# Designing a minibinder against a Clostridium PilZ protein

A loop histidine stands out at this site on the type IV pilus assembly protein PilZ from Clostridium: its backbone hydrogen-bonds directly to the backbone of a phenylalanine in the starting design, a 77-residue helical minibinder. All structures and binding effects here are inferred by computation, and none has been measured.

Target: MDTREEIELINKRKFFRVYLKKPICTETSIVQLNGKSVKTHATSICVNDIGIGGLRFSSKLKLPIGDNIIYEFKLKLLHKRYSFRGSIVWKSEKENDEIAYGVHFQMDNKDIPGYFTVFNDLALIIKRRSQHHGCSFCDFKTCPNIPL

Starting binder: QGFDYRRYFREQLRRAARFGNSEAFYEVAERIFRDALSEEELEQISALAYFIDPDNADEFLDAIAEYIEDIAERKNQ

Co-folded model of the target and the binder:
Amino acid sequence: MDTREEIELINKRKFFRVYLKKPICTETSIVQLNGKSVKTHATSICVNDIGIGGLRFSSKLKLPIGDNIIYEFKLKLLHKRYSFRGSIVWKSEKENDEIAYGVHFQMDNKDIPGYFTVFNDLALIIKRRSQHHGCSFCDFKTCPNIPL
Amino acid sequence: QGFDYRRYFREQLRRAARFGNSEAFYEVAERIFRDALSEEELEQISALAYFIDPDNADEFLDAIAEYIEDIAERKNQ
Repeated sequence: MDTREEIELINKRKFFRVYLKKPICTETSIVQLNGKSVKTHATSICVNDIGIGGLRFSSKLKLPIGDNIIYEFKLKLLHKRYSFRGSIVWKSEKENDEIAYGVHFQMDNKDIPGYFTVFNDLALIIKRRSQHHGCSFCDFKTCPNIPL
Repeated sequence: QGFDYRRYFREQLRRAARFGNSEAFYEVAERIFRDALSEEELEQISALAYFIDPDNADEFLDAIAEYIEDIAERKNQ
């Protein structure tokens, strides 16, 4: 496989997304602000899709956008815990003060095949079982930042 | 020896954080930076209060102050 073919394969994997029928309740915190590492309290958000390139989530919080704010996302997929780091690169205001956010992950190319396997397995399980994902629930009654 | 606006701002934010709400953050940022920050920026900054760890707030508050100053500096360029 030549270098151009490797880049194209990596790019195709980066665009792969798993769309979640039941959103995953996810803990997010800020781990870096303006280049400085910080320790912060986590808050809950509702993830609607996820892949190698990033994730999309909904919240009523008006969160800052930019590559100088690095968020950490901790979620449970297929009975295992994962942590991803990224920045919010876009937002879209919805009705009822709901905001959709798009996150771009900071992920090394060497880690992509392993995570692609995780997301591919998740997609296959969702396709087969439709109603049961083996992932964290969004409990809309106990998570005030998740839209109803 | 000029007035240390960075220290003053961080002290005001630290006081607001002890009462644990984003509205106090909004009020402090608005009082100090109303001519430099938009309403949207003030609201985004106030949401940072949701991430304050009361057991380890000082480093984060310093980072917030630097972040706000960077936004204001960019707008003056």

Each trial edits the baseline, meaning the best binder so far.

## 1. Phe51Val + Asp53Leu

Binder Phe51 makes that backbone bond to target His41 and nestles among Thr28, Ser29, Ile30, Thr40, Thr43 and Leu63. Binder Asp53 rests against target Thr40 and His41. The pair is computed to be strongly unfavorable, leaving no reliable binding arrangement. Valine probably cannot fill the ring's space, though Asp53Leu may contribute.

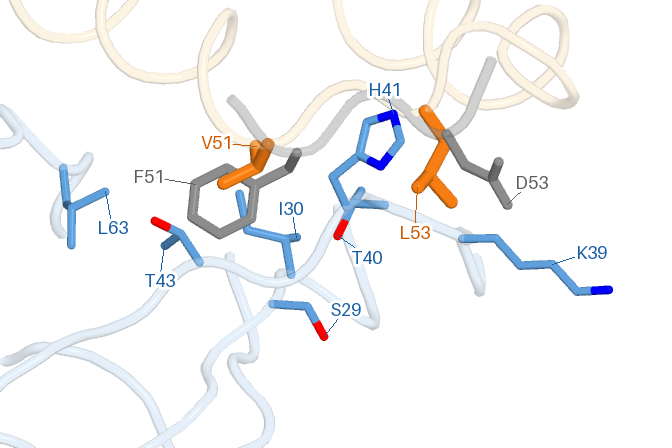
Phe51Val + Asp53Leu, with old side chains gray, new ones orange, and target residues including Ile30, Thr40 and His41 blue. Only one of the repeated predictions is pictured each time, with dashes for its possible hydrogen bonds; the text follows the consensus of the predictions, so the two can differ.

## 2. Gln44Glu

Gln44, on binder helix 3, lies against target Pro64. The edit is predicted to stabilize the complex and is kept. Glutamate retains Pro64, reaches target Leu63 and forms a salt bridge with Lys91, the likely source of the gain. Elsewhere, binder Phe51 meets target Tyr71, and binder Glu66 pairs with target Lys36.

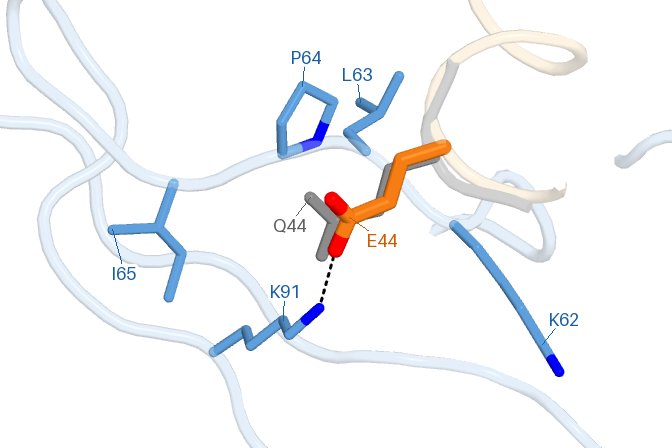
Gln44Glu beside target Leu63, Pro64 and Lys91.

## 3. Glu40Tyr + Phe51Asp + Tyr67Leu

Binder Glu40 pairs with target Lys91, Phe51 fills the pocket around target Ile30, and Tyr67 covers target Leu33 and Ile69. The combination is predicted to destabilize the complex severely, and the binder cannot be placed with confidence. Burying aspartate's charge is a plausible cause, although the other edits could also hurt.

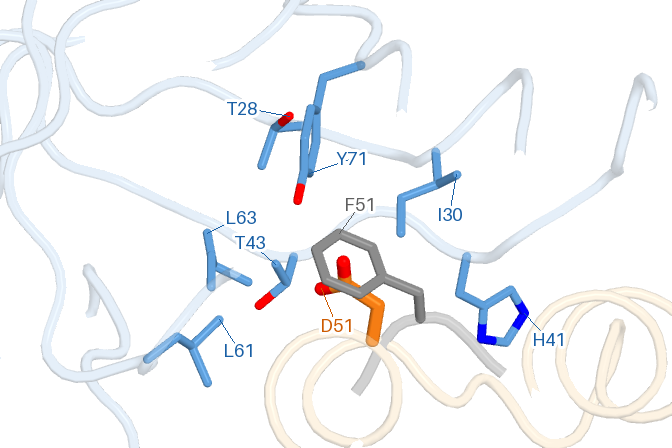
Phe51Asp overlaid on the earlier pose, among target Ile30, Leu63 and Tyr71.

## 4. Tyr50Met + Glu59Asp + Ile64Leu

Binder Tyr50 leans on target Leu61. On helix 4, Glu59 grazes target Ser37 and Val38, and Ile64 grazes target Leu33. These edits are computed to be favorable and join the baseline. The new side chains make only light contact, but binder Ala47 gains target Lys62 and binder Leu48 gains target Ile69, suggesting that helix 3 seats better.

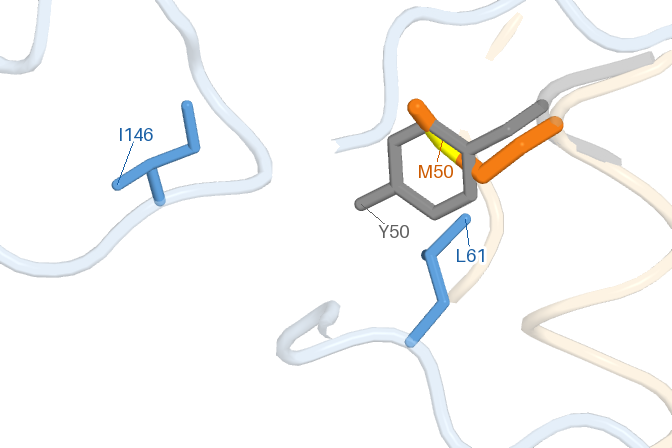
Tyr50Met near target Leu61 and Ile146.

## 5. Glu44Asp + Phe51Asn + Tyr67Phe

Binder Glu44 bridges to target Lys91, Phe51 occupies its pocket, and Tyr67 lies over target Leu33 and Ile69. The computed effect is strongly unfavorable, with no dependable bound structure. Two edits are conservative, so suspicion falls mainly on replacing the pocket's aromatic ring with a small polar amide.

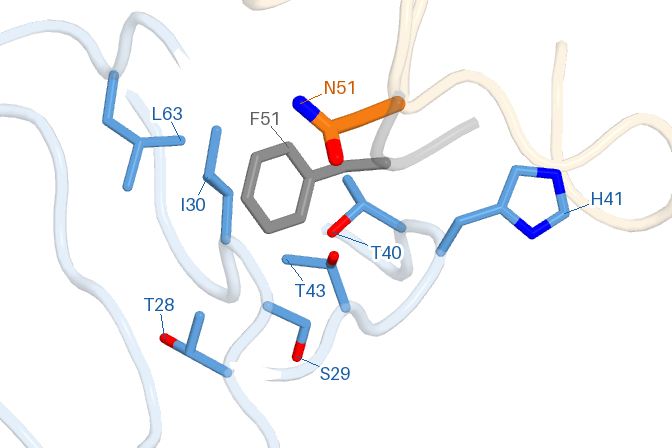
Phe51Asn among target Thr28, Ile30, His41 and Leu63.

## 6. Gly20Arg + Ile45Val + Ser46Ala

Neither Gly20, in a binder loop, nor Ile45 and Ser46, on helix 3, contacts the target steadily. Together the edits are predicted to stabilize the complex, and they carry forward. Arg20 reaches target His41, while target Leu63 trades contact with binder Glu44 for Ala47. The arginine's reach or alanine's preference for helices might help.

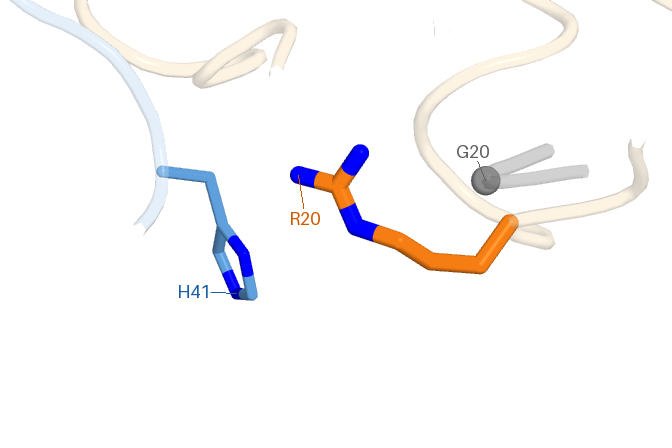
Gly20Arg near target His41, with the old binder overlaid on the new pose.

## 7. Gly2Ser + Glu41Ser

Binder Gly2, near the N terminus, and Glu41, on helix 3, have no lasting target contact. The change is computed to be about neutral, so the baseline stays. Neither serine engages the target, which probably explains the indifference.

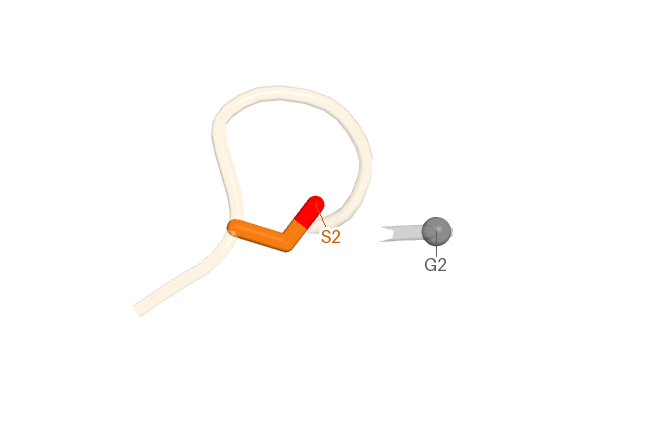
Gly2Ser, with the old binder overlaid on the new pose and no target residue close enough to draw.

## 8. Asn21Ser + Ala29Leu

Binder loop residue Asn21 and helix 2 residue Ala29 also lack steady target partners. This pair is computed to be favorable and is adopted. Neither new residue gains a partner, and binder Arg20 loses target His41, so the contacts do not explain the improvement.

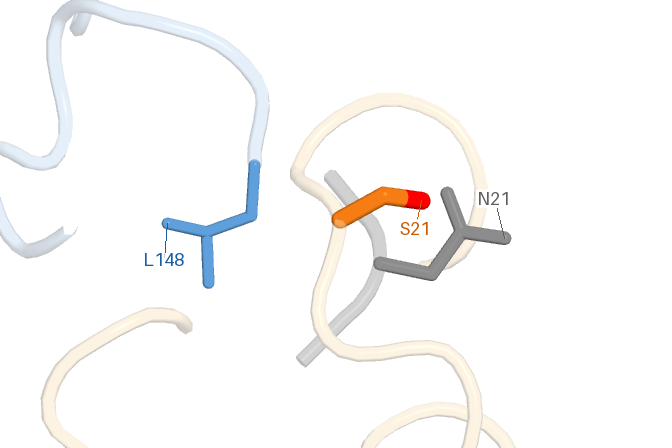
Asn21Ser near target Leu148.

## 9. Met50Tyr + Ile52Thr + Ala63Val

Binder Met50 contacts target Leu61, Ile52 brushes target His41, and Ala63 sits against target Leu33. Predicted stability hardly moves, and the edits are dropped. Tyrosine keeps the Leu61 contact, while valine keeps Leu33 and adds target Lys36 and Val38. Both positions seem to accept these alternatives, unless opposing effects cancel.

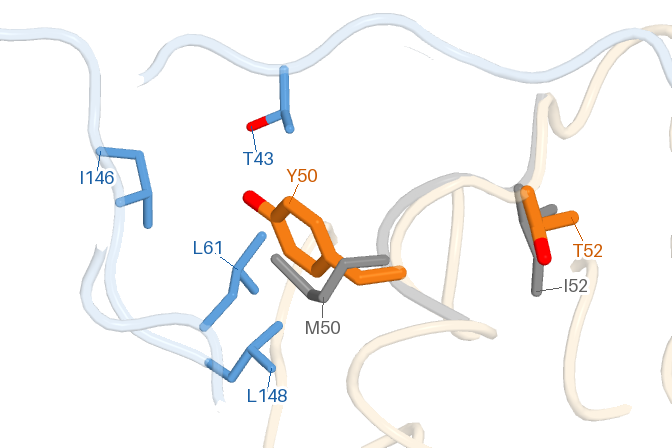
Met50Tyr + Ile52Thr near target Thr43, Leu61, Ile146 and Leu148.

## 10. Leu48Arg

Leu48, on binder helix 3, fits against target Pro64 and Ile69. This single edit is predicted to destabilize the complex greatly, and no trustworthy placement emerges. The nonpolar patch presumably offers nothing to repay stripping water from a long, charged side chain.

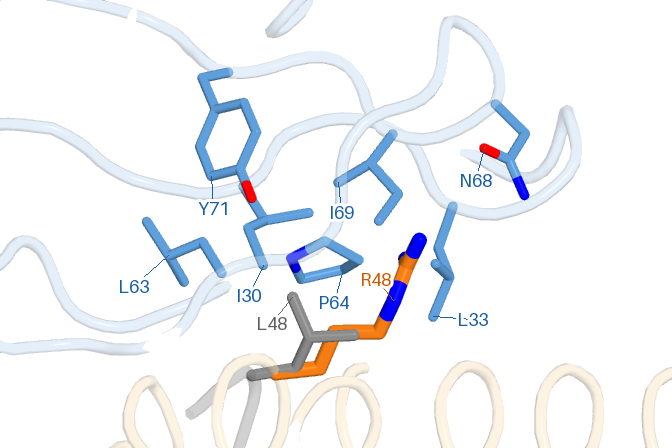
Leu48Arg overlaid on the earlier pose, near target Pro64, Ile69 and Tyr71.

## 11. Glu44Leu + Leu64Phe

Binder Glu44 touches target Pro64 and pairs with Lys91, while binder Leu64 now rests on target Leu33. The edits are computed to be unfavorable. Leu44 spreads over target Lys62, Leu63 and Pro64, and Phe64 retains Leu33. The added nonpolar contact apparently cannot replace the salt bridge, though the bulkier Phe64 may share the blame.

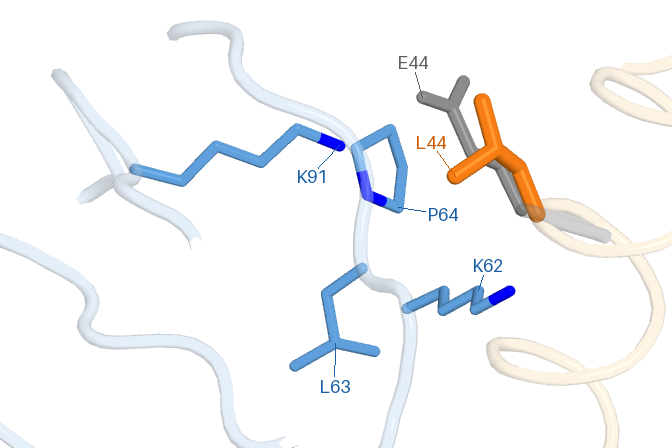
Glu44Leu beside target Lys62, Leu63, Pro64 and Lys91.

## 12. Leu48Tyr + Phe51Gln + Leu64Ile

Binder Leu48 covers target Pro64 and Ile69, Phe51 holds the pocket, and Leu64 meets target Leu33. A large destabilization is predicted, without a convincing docked arrangement. Glutamine is probably a poor substitute for the ring, and tyrosine may crowd the space that leucine fitted.

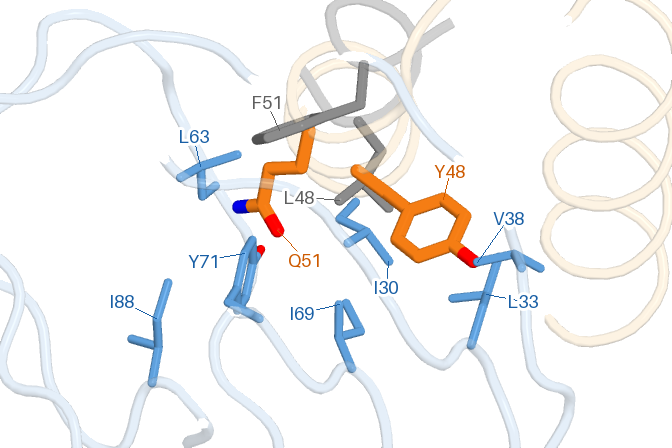
Phe51Gln + Leu48Tyr overlaid on the earlier pose, among target Ile30, Leu63, Ile69 and Tyr71.

## 13. Ala63His

Ala63, on binder helix 4, sits against target Leu33. Its replacement is computed to be strongly unfavorable. Histidine contacts target Lys36 and Val38 instead, and binder Ala47 loses target Leu61, Lys62 and Leu63. Valine was tolerated in trial 9, so the larger, more polar ring may be shifting the binder enough to disturb helix 3.

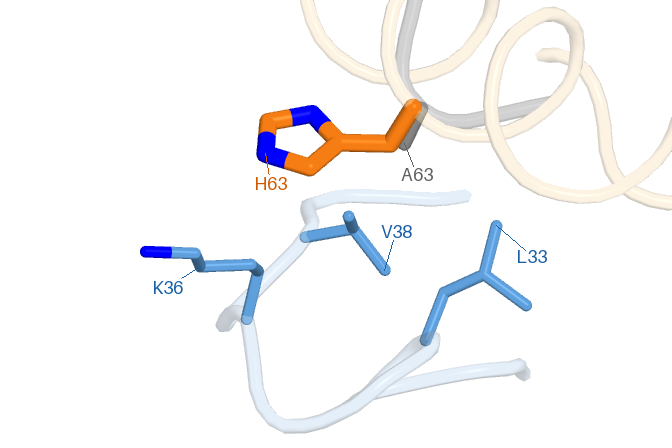
Ala63His beside target Leu33, Lys36 and Val38.

## 14. Glu43His + Glu44Arg + Leu64Phe

Binder Glu43 and Glu44 pair with target Lys62 and Lys91 respectively, and Leu64 touches target Leu33. The set is predicted to destabilize the complex. His43 only skims Lys62, Arg44 retains target Pro64, and Phe64 stays on Leu33. Both salt bridges disappear, the likeliest cost.

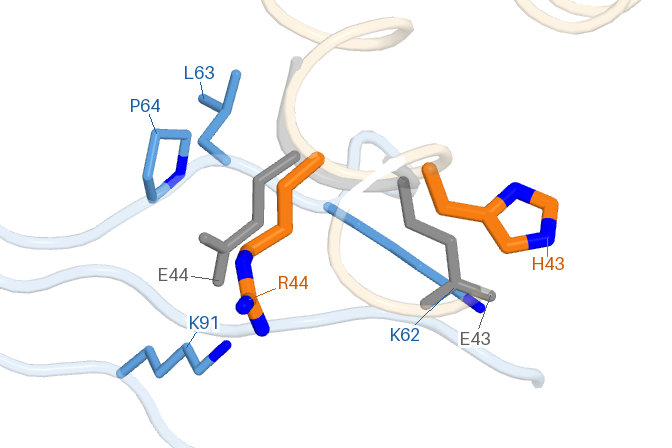
Glu44Arg + Glu43His near target Lys62, Pro64 and Lys91.

## 15. Leu48Lys + Met50His + Phe60Tyr

Binder Leu48 lies on target Pro64 and Ile69, Met50 on target Leu61, and Phe60 on target Ile30, Val38 and Thr40. The result is computed to be highly unfavorable, with no credible binding mode. A charge at position 48 could suffice, as in trial 10, so the other edits cannot be judged.

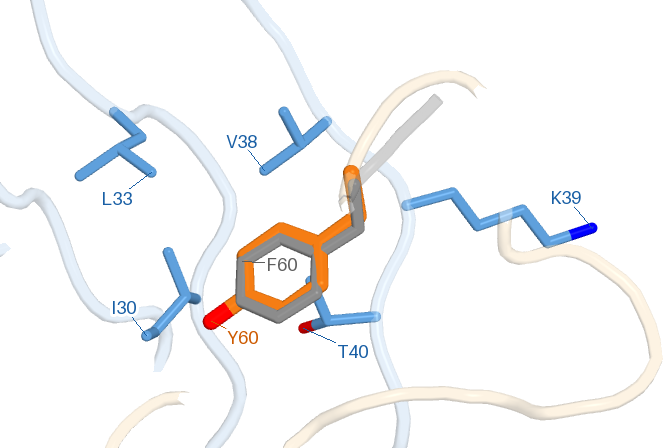
Phe60Tyr among target Ile30, Val38 and Thr40.

## 16. Ala47Val

Binder Ala47 tucks against target Leu61, Lys62 and Leu63. The edit is predicted to leave stability essentially unchanged and is not kept. Valine holds the same partners. Gains elsewhere, such as binder Tyr67 on target Asn68, may offset losses such as binder Met50 on target Leu61.

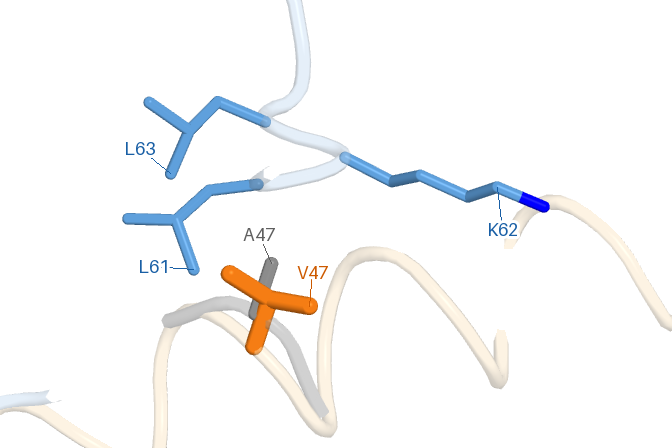
Ala47Val against target Leu61, Lys62 and Leu63.

## 17. Glu44Thr + Ala63Asn + Leu64Phe

Binder Glu44 bridges to target Lys91, while binder Ala63 and Leu64 share target Leu33. These edits are predicted to destabilize the complex sharply. Thr44 lacks the bridge, Asn63 moves to target Lys36 and Val38, and Phe64 scarcely reaches Leu33. Asparagine echoes histidine in trial 13, suggesting that lost Leu33 contact compounds the missing charge pair.

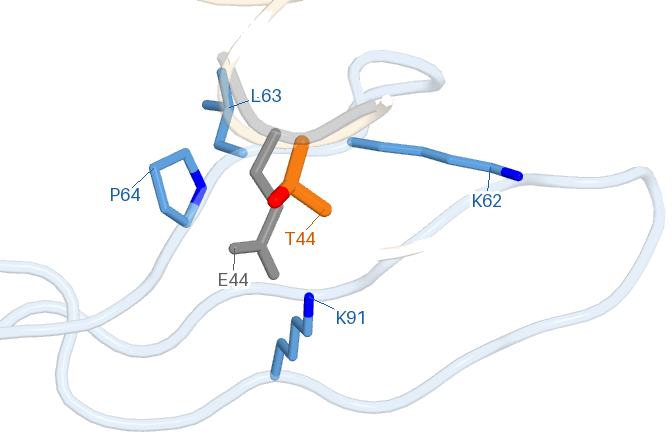
Glu44Thr near target Pro64 and Lys91.

## 18. Glu43Arg + Glu44Arg + Ala47Thr

The two binder glutamates pair with target Lys62 and Lys91, and Ala47 contacts target Leu61 through Leu63. The combination is computed to be unfavorable. Arg44 gains a salt bridge to target Glu93 and hydrogen bonds to Tyr101 and the Leu63 backbone, while Thr47 bonds to the target's Lys62 backbone. However, both lysine pairings vanish and Arg44 sits near the like charge of Lys91, which probably outweighs those gains.

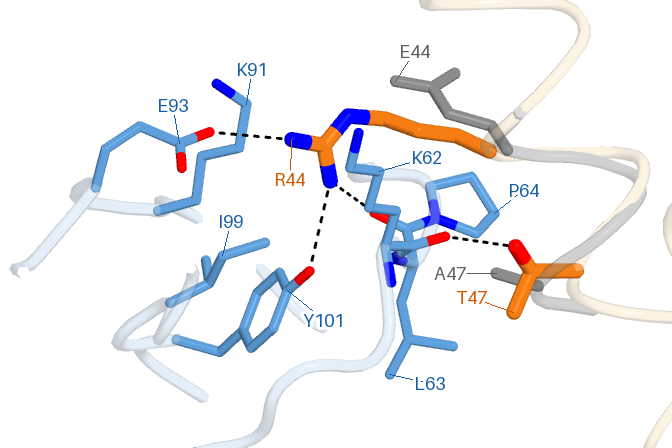
Glu44Arg + Ala47Thr among target Lys62, Leu63, Lys91, Glu93 and Tyr101.

## What this target wants from a binder

The best design comes from trial 8 and is predicted to bind far better than the start, with a confidently modelled interface. It carries Gly20Arg + Asn21Ser + Ala29Leu + Gln44Glu + Ile45Val + Ser46Ala + Tyr50Met + Glu59Asp + Ile64Leu.

Final binder: QGFDYRRYFREQLRRAARFRSSEAFYEVLERIFRDALSEEELEEVAALAMFIDPDNADDFLDALAEYIEDIAERKNQ

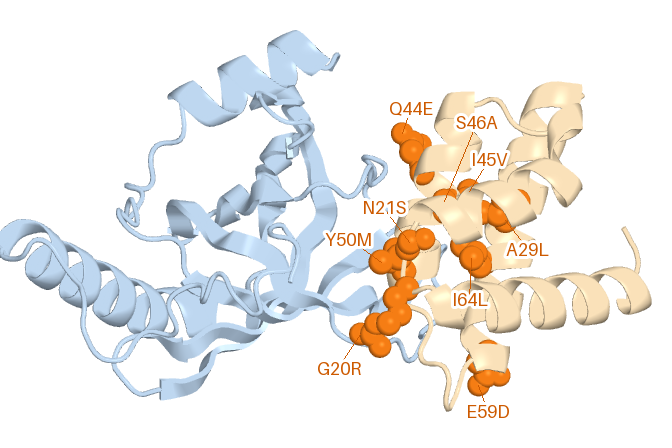
The final complex, with the target pale blue, the binder pale orange and side chains that differ from the start as orange spheres.

The predictions favor a nonpolar center, with binder Phe51 in the pocket around target Ile30 and binder Leu48 on target Pro64 and Ile69. Every replacement of either came with a large predicted loss, although Phe51 was never edited alone. Binder Phe60 and Tyr67 extend this surface, and small nonpolar residues suit positions 47 and 63, where valine brings no evident advantage over alanine.

Around that center, the predictions favor acidic side chains facing target lysines: most clearly Glu44 opposite Lys91, with Glu43 opposite Lys62 and Glu66 opposite Lys36. They argue against positive charge at binder positions 43, 44 and 48, smaller or polar residues at 51, and larger polar residues at 63.